# Side-chain changes in a minibinder against triphosphatase YjbK

Target, triphosphatase YjbK from Bacillales: MKQVEIEFKNMLTQTEYERLLHFFAVQPEQIITLRNDYFDTADFSIKKLQSALRIRETSQYIECTLKEADTANRSIETTIPLSAVEAQQMRNTGIPPLPIKKHLQSKGVDPTTIACFGSLTTERVELPYHGGTLVLDHTFYLQKEDFEVEYEAADEKIGATIFSEFLHKQQIPKRATDKKIARFNYALHAQKG

Starting binder: GFEDFSPQDQAEILELIEHIQEAQRYLMASSDRKERRKLRRMKRQLFVWLREEIALAERHAAQ

All structures and effects here are computed rather than measured, and each outcome reflects how a model rates the predicted interface.

## R41Y/W49V

Q: How does R41Y/W49V, in the binder's second helix, compare with the starting design, which is the first parent?

A: It comes out far behind in the prediction. In the parent, binder R41 lies against target M1, and binder W49 covers target T78, I80 and P99. The variant cannot be placed reliably, so its contacts are unknown, and neither change can be blamed alone.

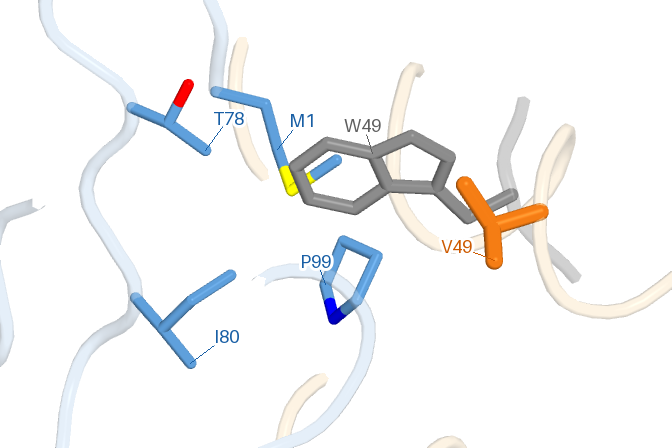
W49V beside target M1, T78, I80 and P99, with the old side chain gray, the new one orange and target residues blue. Only one of the repeated predictions is pictured each time, with dashes for its possible hydrogen bonds; some don't hold up in repeat predictions, and the text doesn't count them.

## E15G

Q: What does E15G do in the binder's first helix?

A: The variant is far less likely to bind, by the model. Binder E15 rests against target L98 and hydrogen-bonds to its backbone, whereas glycine yields no dependable complex. Losing the side chain and loosening the helix may both contribute.

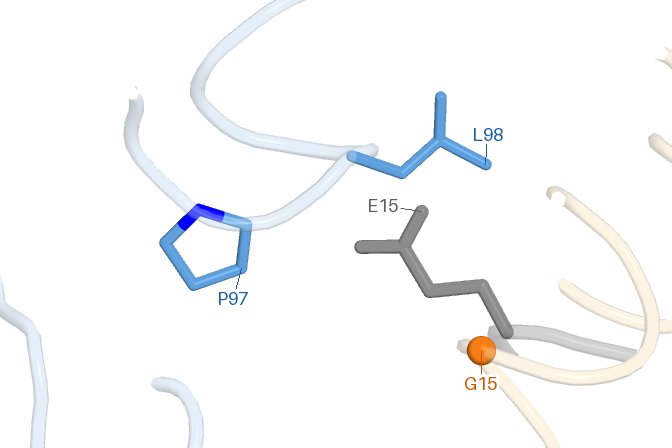
E15G with target P97 and L98.

## K38N

Q: What follows from K38N in the second helix?

A: The change is predicted to be very damaging. Binder K38 touches target M1 and forms a salt bridge with target E63. The variant's placement is uncertain, but a short, neutral asparagine presumably cannot replace that charge pairing.

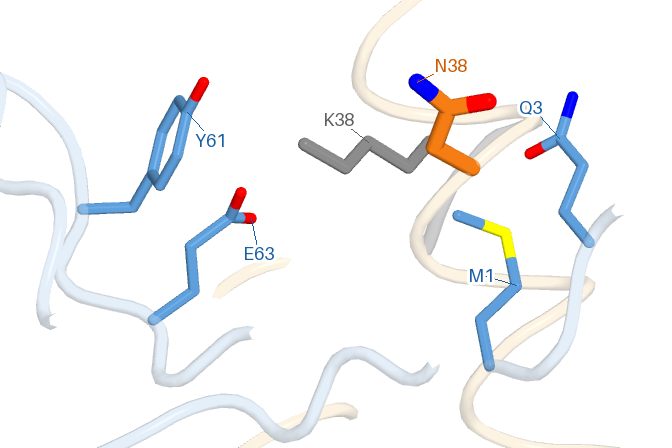
K38N, overlaid on the parent's pose, with target M1, Q3, Y61 and E63.

## K38R/W49Y

Q: How does K38R/W49Y, a pair of conservative changes in the second helix, fare?

A: It is predicted to be tolerated, without displacing the parent. Binder R38 keeps the salt bridge to target E63 but leaves target M1, and binder Y49 retains only target P99 of tryptophan's partners. Binder Y26, K34 and R41 also lose interactions with target L82, E126 and M1, respectively. The preserved charge may help, though the contacts do not explain why these losses cost so little.

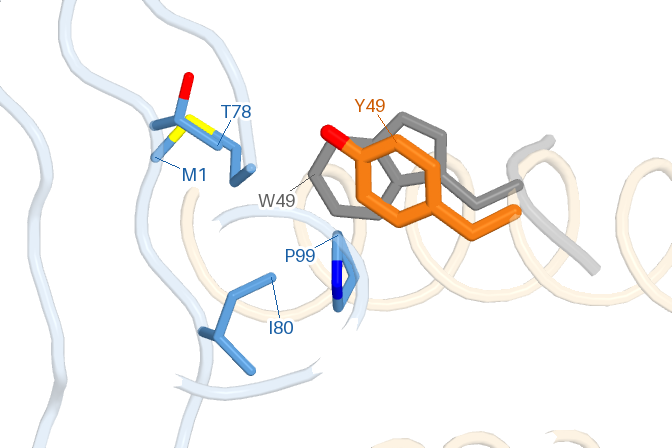
W49Y with target M1, T78, I80 and P99.

## E18R

Q: What happens when E18R reverses a charge in the first helix?

A: The variant comes out far ahead in the prediction and becomes the parent. Binder E18 sits close to target E86, putting two negative charges together, while R18 forms a salt bridge with that residue. Turning repulsion into attraction is the likely reason for the gain.

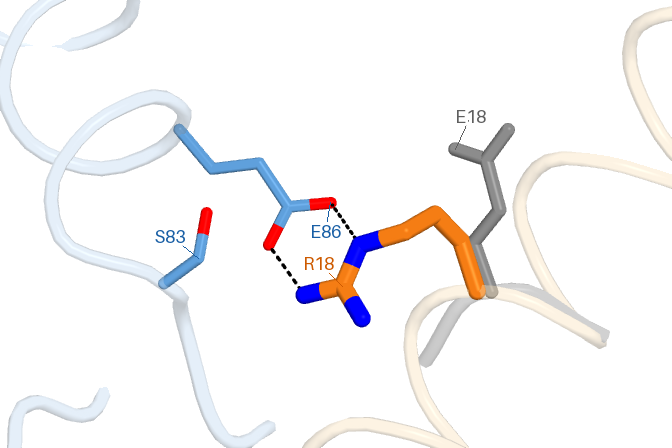
E18R with target S83 and E86.

## W49I/L56M

Q: With E18R carried forward, what does W49I/L56M do in the second helix?

A: By the model, binding becomes much less likely. Binder I49 reaches target M1 and P99 but gives up target T78 and I80. Binder L56 only grazes target K102, and M56 has no consistent partner. Binder K38 and R41 also stop packing against target M1, and binder L46 leaves target P81, suggesting that the helix sits less snugly.

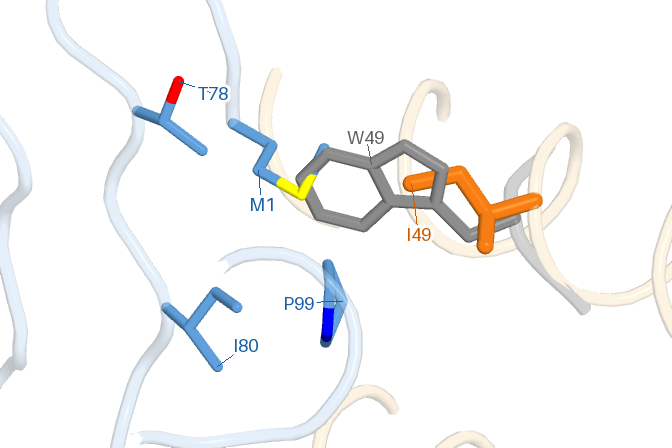
W49I with target M1, T78, I80 and P99.

## M42Y/W49Q

Q: Where does M42Y/W49Q, also in the second helix, stand against the parent?

A: It falls far behind in the prediction. In the parent, binder M42 nestles among target M1, T79 and P81, while binder W49 covers the patch around target I80. No trustworthy arrangement emerges for the variant. A rigid ring at 42, a polar amide at 49, or both may suit these largely nonpolar surfaces poorly.

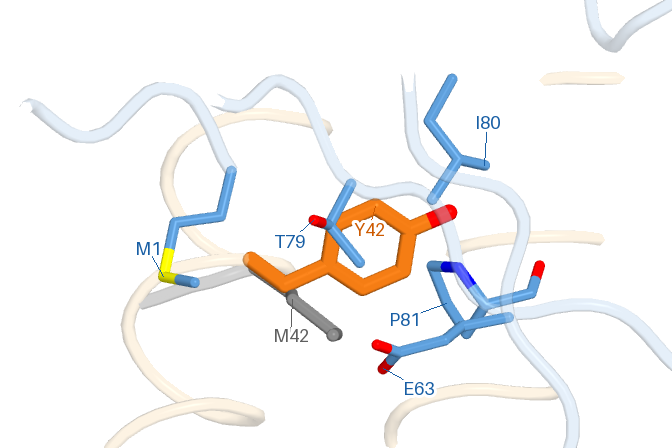
M42Y, overlaid on the parent's pose, with target M1, E63, T79, I80 and P81.

## K38Q/R41F

Q: What is the effect of K38Q/R41F, which removes two positive charges from the second helix?

A: The pair is predicted to be severely damaging. Binder Q38 holds neither target E63 nor M1, while binder F41 keeps target M1 and adds target Q3. Binder Q45 gains a hydrogen bond to the backbone of target M1, but binder M42 loses that residue. Together with K38N, this points to the missing salt bridge as a probable cause.

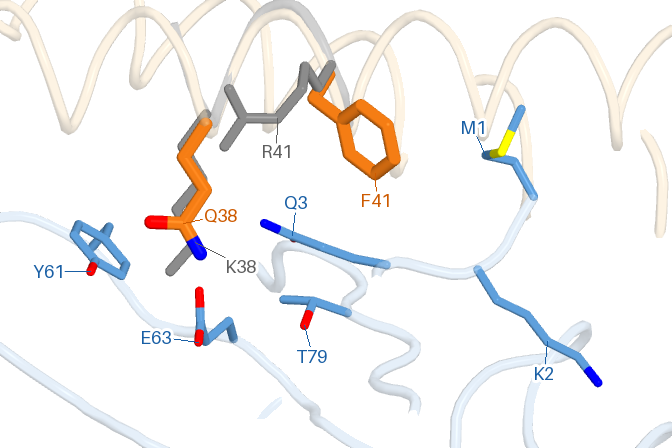
K38Q/R41F with target M1, K2, Q3, Y61, E63 and T79.

## K38R/L39F

Q: How does K38R/L39F, at neighboring second-helix positions, compare with the parent?

A: This variant is more likely to bind, by the model, and becomes the parent. Binder R38 preserves lysine's contacts with target M1 and E63. Binder L39 has no stable partner, but F39 reaches target Y61. The added aromatic packing is a plausible explanation, although neither change is tested alone.

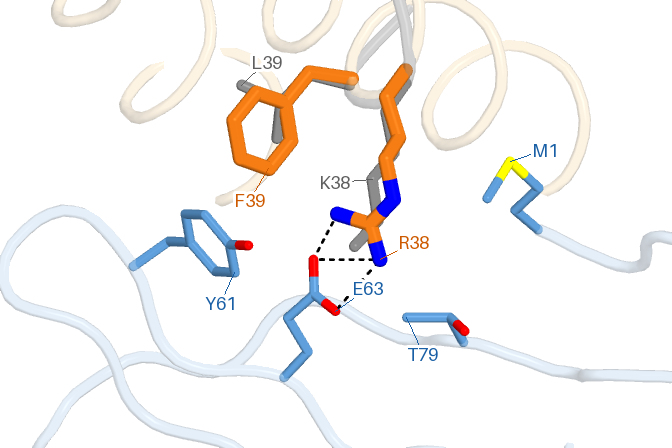
K38R/L39F with target M1, Y61, E63 and T79.

## H19R/W49Y

Q: The parent now carries E18R/K38R/L39F, so what comes of adding H19R/W49Y, one change in each helix?

A: The prediction puts the variant far behind. Binder R19 still touches target I80 and P97 and gains a salt bridge to target E86, but lacks histidine's hydrogen bond to the backbone of target P81. Binder Y49 keeps only target P99, which binder L16 loses. Since W49Y is tolerated alongside K38R in an earlier variant, suspicion falls mainly on H19R.

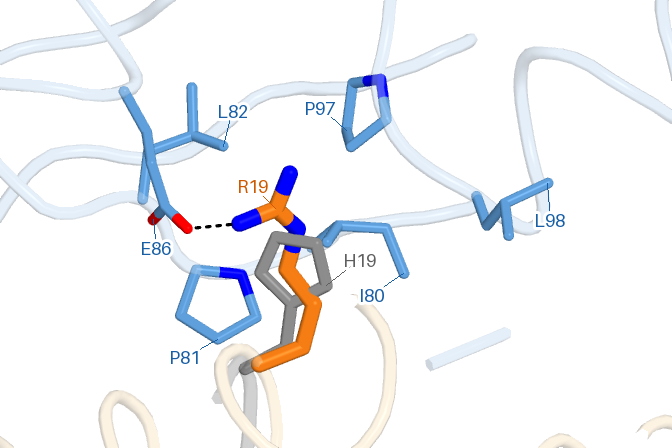
H19R with target I80, P81, L82, E86, P97 and L98.

## E35R/M42Y

Q: What does E35R/M42Y do in the second helix?

A: It makes binding far less likely, by the model. Binder R35 loses glutamate's contact with target Y61, and binder Y42 trades target T79 for I80 while keeping M1 and P81. Binder F39 gains target P81, but binder H19 loses target I80, P81 and P97. The tyrosine may crowd out that histidine, though the charge reversal could also matter.

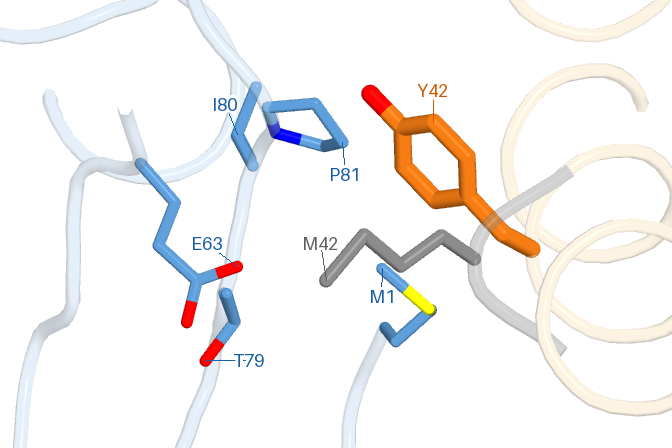
M42Y with target M1, E63, T79, I80 and P81.

## Y26R/R41E

Q: How does Y26R/R41E, which alters both helices, fare?

A: It comes out about level in the prediction, and the parent stays. Binder R26 keeps target Y61 and the hydrogen bond to the backbone of target L82, but drops target P81 and I62. Binder E41 still lies against target M1, suggesting that this contact needs no positive charge. Binder E35 and F39 lose target Y61, and binder E12 loses its salt bridge to target K102, at no evident net cost.

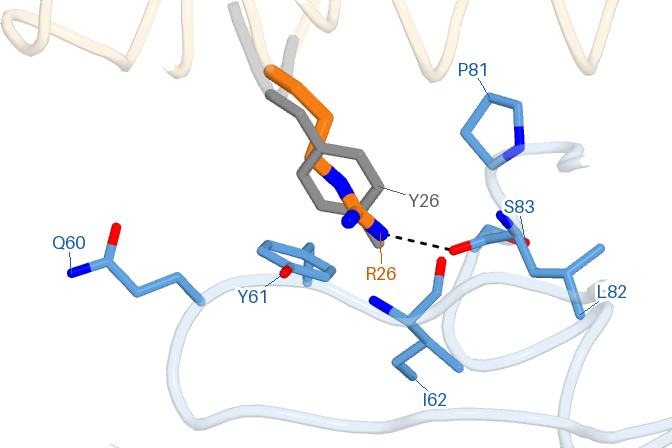
Y26R with target Q60, Y61, I62, P81, L82 and S83.

## E35M/F39V

Q: What results from E35M/F39V, a turn apart in the second helix?

A: These changes are predicted to be highly damaging. Both parent side chains lean on target Y61, and the model finds no convincing placement without them. Lost packing is at most a partial explanation, because Y26R/R41E sheds the same contacts and stays level.

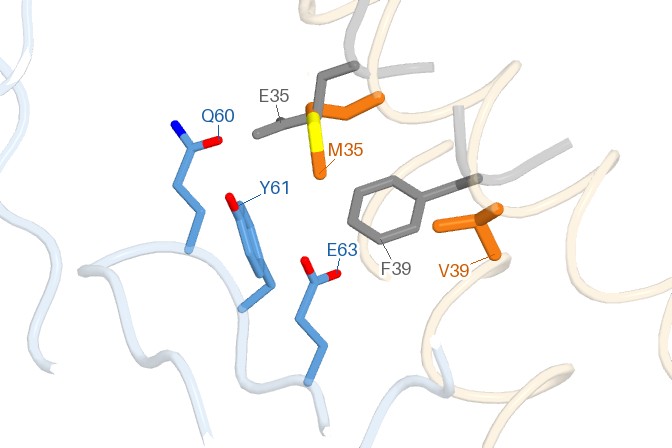
E35M/F39V with target Q60, Y61 and E63.

## A23V

Q: What happens when A23V enlarges a side chain in the first helix?

A: The variant comes out behind in the prediction. Binder A23 just brushes target P81, and V23 makes fuller contact, but binder H19 loses target P97 and binder E35 loses target Y61. The extra bulk may nudge the surfaces apart, and valine also favors helices less than alanine does.

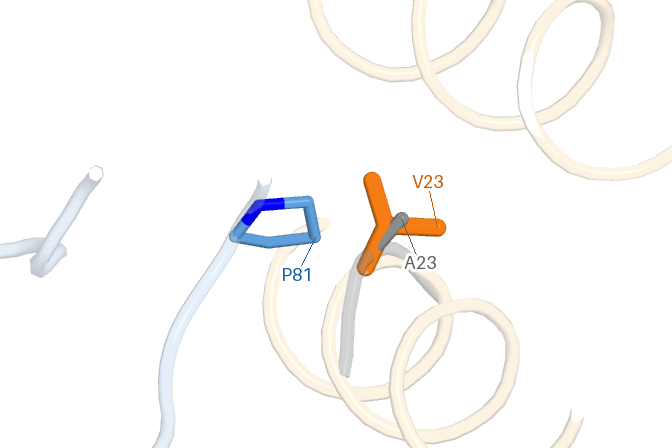
A23V with target P81.

## E35G

Q: How does E35G, in the second helix, compare with the parent?

A: By the model, it is much less likely to bind. Glycine removes the side chain that meets target Y61, and the resulting complex is too uncertain to read. As other variants lose that contact at smaller cost, a less stable helix may be part of the reason.

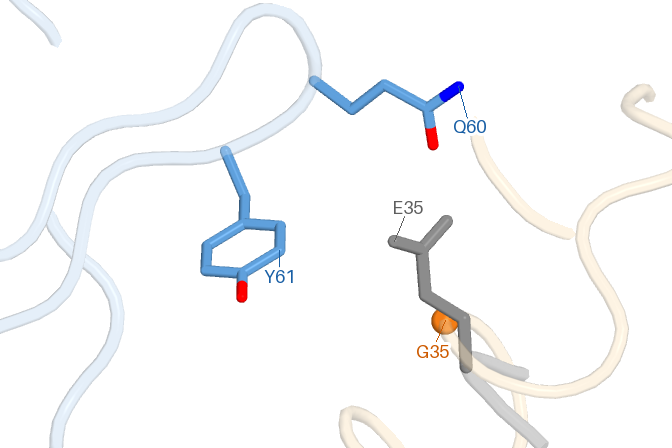
E35G with target Q60 and Y61.

## Y26N/W49V

Q: What is the effect of Y26N/W49V, which removes an aromatic side chain from each helix?

A: The pair is predicted to be tolerated, and the parent is retained. Binder N26 lacks tyrosine's backbone hydrogen bonds and only skims target Q60, Y61 and P81, while binder V49 scarcely reaches target M1 and P99. Binder E35 loses target Y61, and binder R38 and R41 lose target M1. New hydrogen bonds may compensate, running from binder R38 to target Y61 and from binder Q45 to the backbone of target M1 and K2.

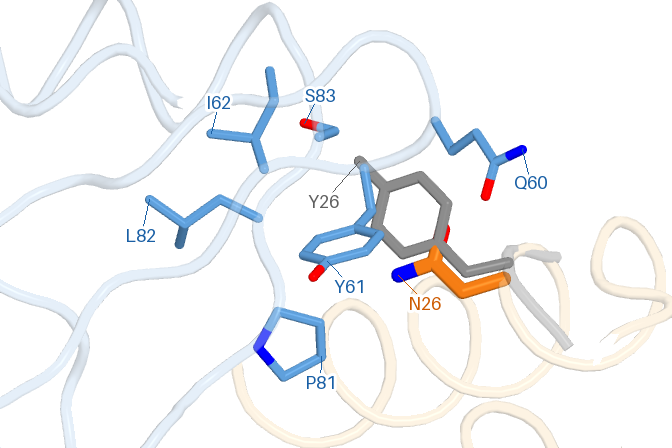
Y26N with target Q60, Y61, I62, P81, L82 and S83.

## E18R/K38R/L39F

The best design overall carries E18R/K38R/L39F and comes out far ahead of the start, with a confidently predicted interface.

Its sequence: GFEDFSPQDQAEILELIRHIQEAQRYLMASSDRKERRRFRRMKRQLFVWLREEIALAERHAAQ

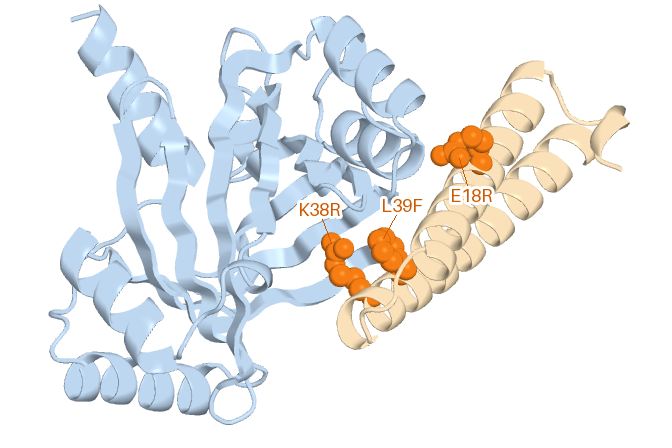
The whole final complex, with the target pale blue, the binder pale orange and the E18R/K38R/L39F side chains as orange spheres.

## What YjbK wants from a binder

The predictions favor complementary charges: arginine at binder position 18, facing target E86, and arginine or lysine at 38, facing target E63. They also favor keeping binder E15 against target L98, binder H19 hydrogen-bonded to the backbone of target P81, and the flexible binder M42 among target M1, T79 and P81. Beside target Y61, the preferred binder pair is E35 and an aromatic F39. The evidence for positions 19, 39 and 42 comes only from paired changes.

Binder positions 26, 41 and 49 accept other side chains in some combinations. Tryptophan remains the safer choice at 49, since most variants replacing it fall far behind. The predictions argue against an acid at binder position 18, a neutral amide at 38, glycine at 15 or 35 and valine at 23, and probably against arginine at 19 and tyrosine at 42.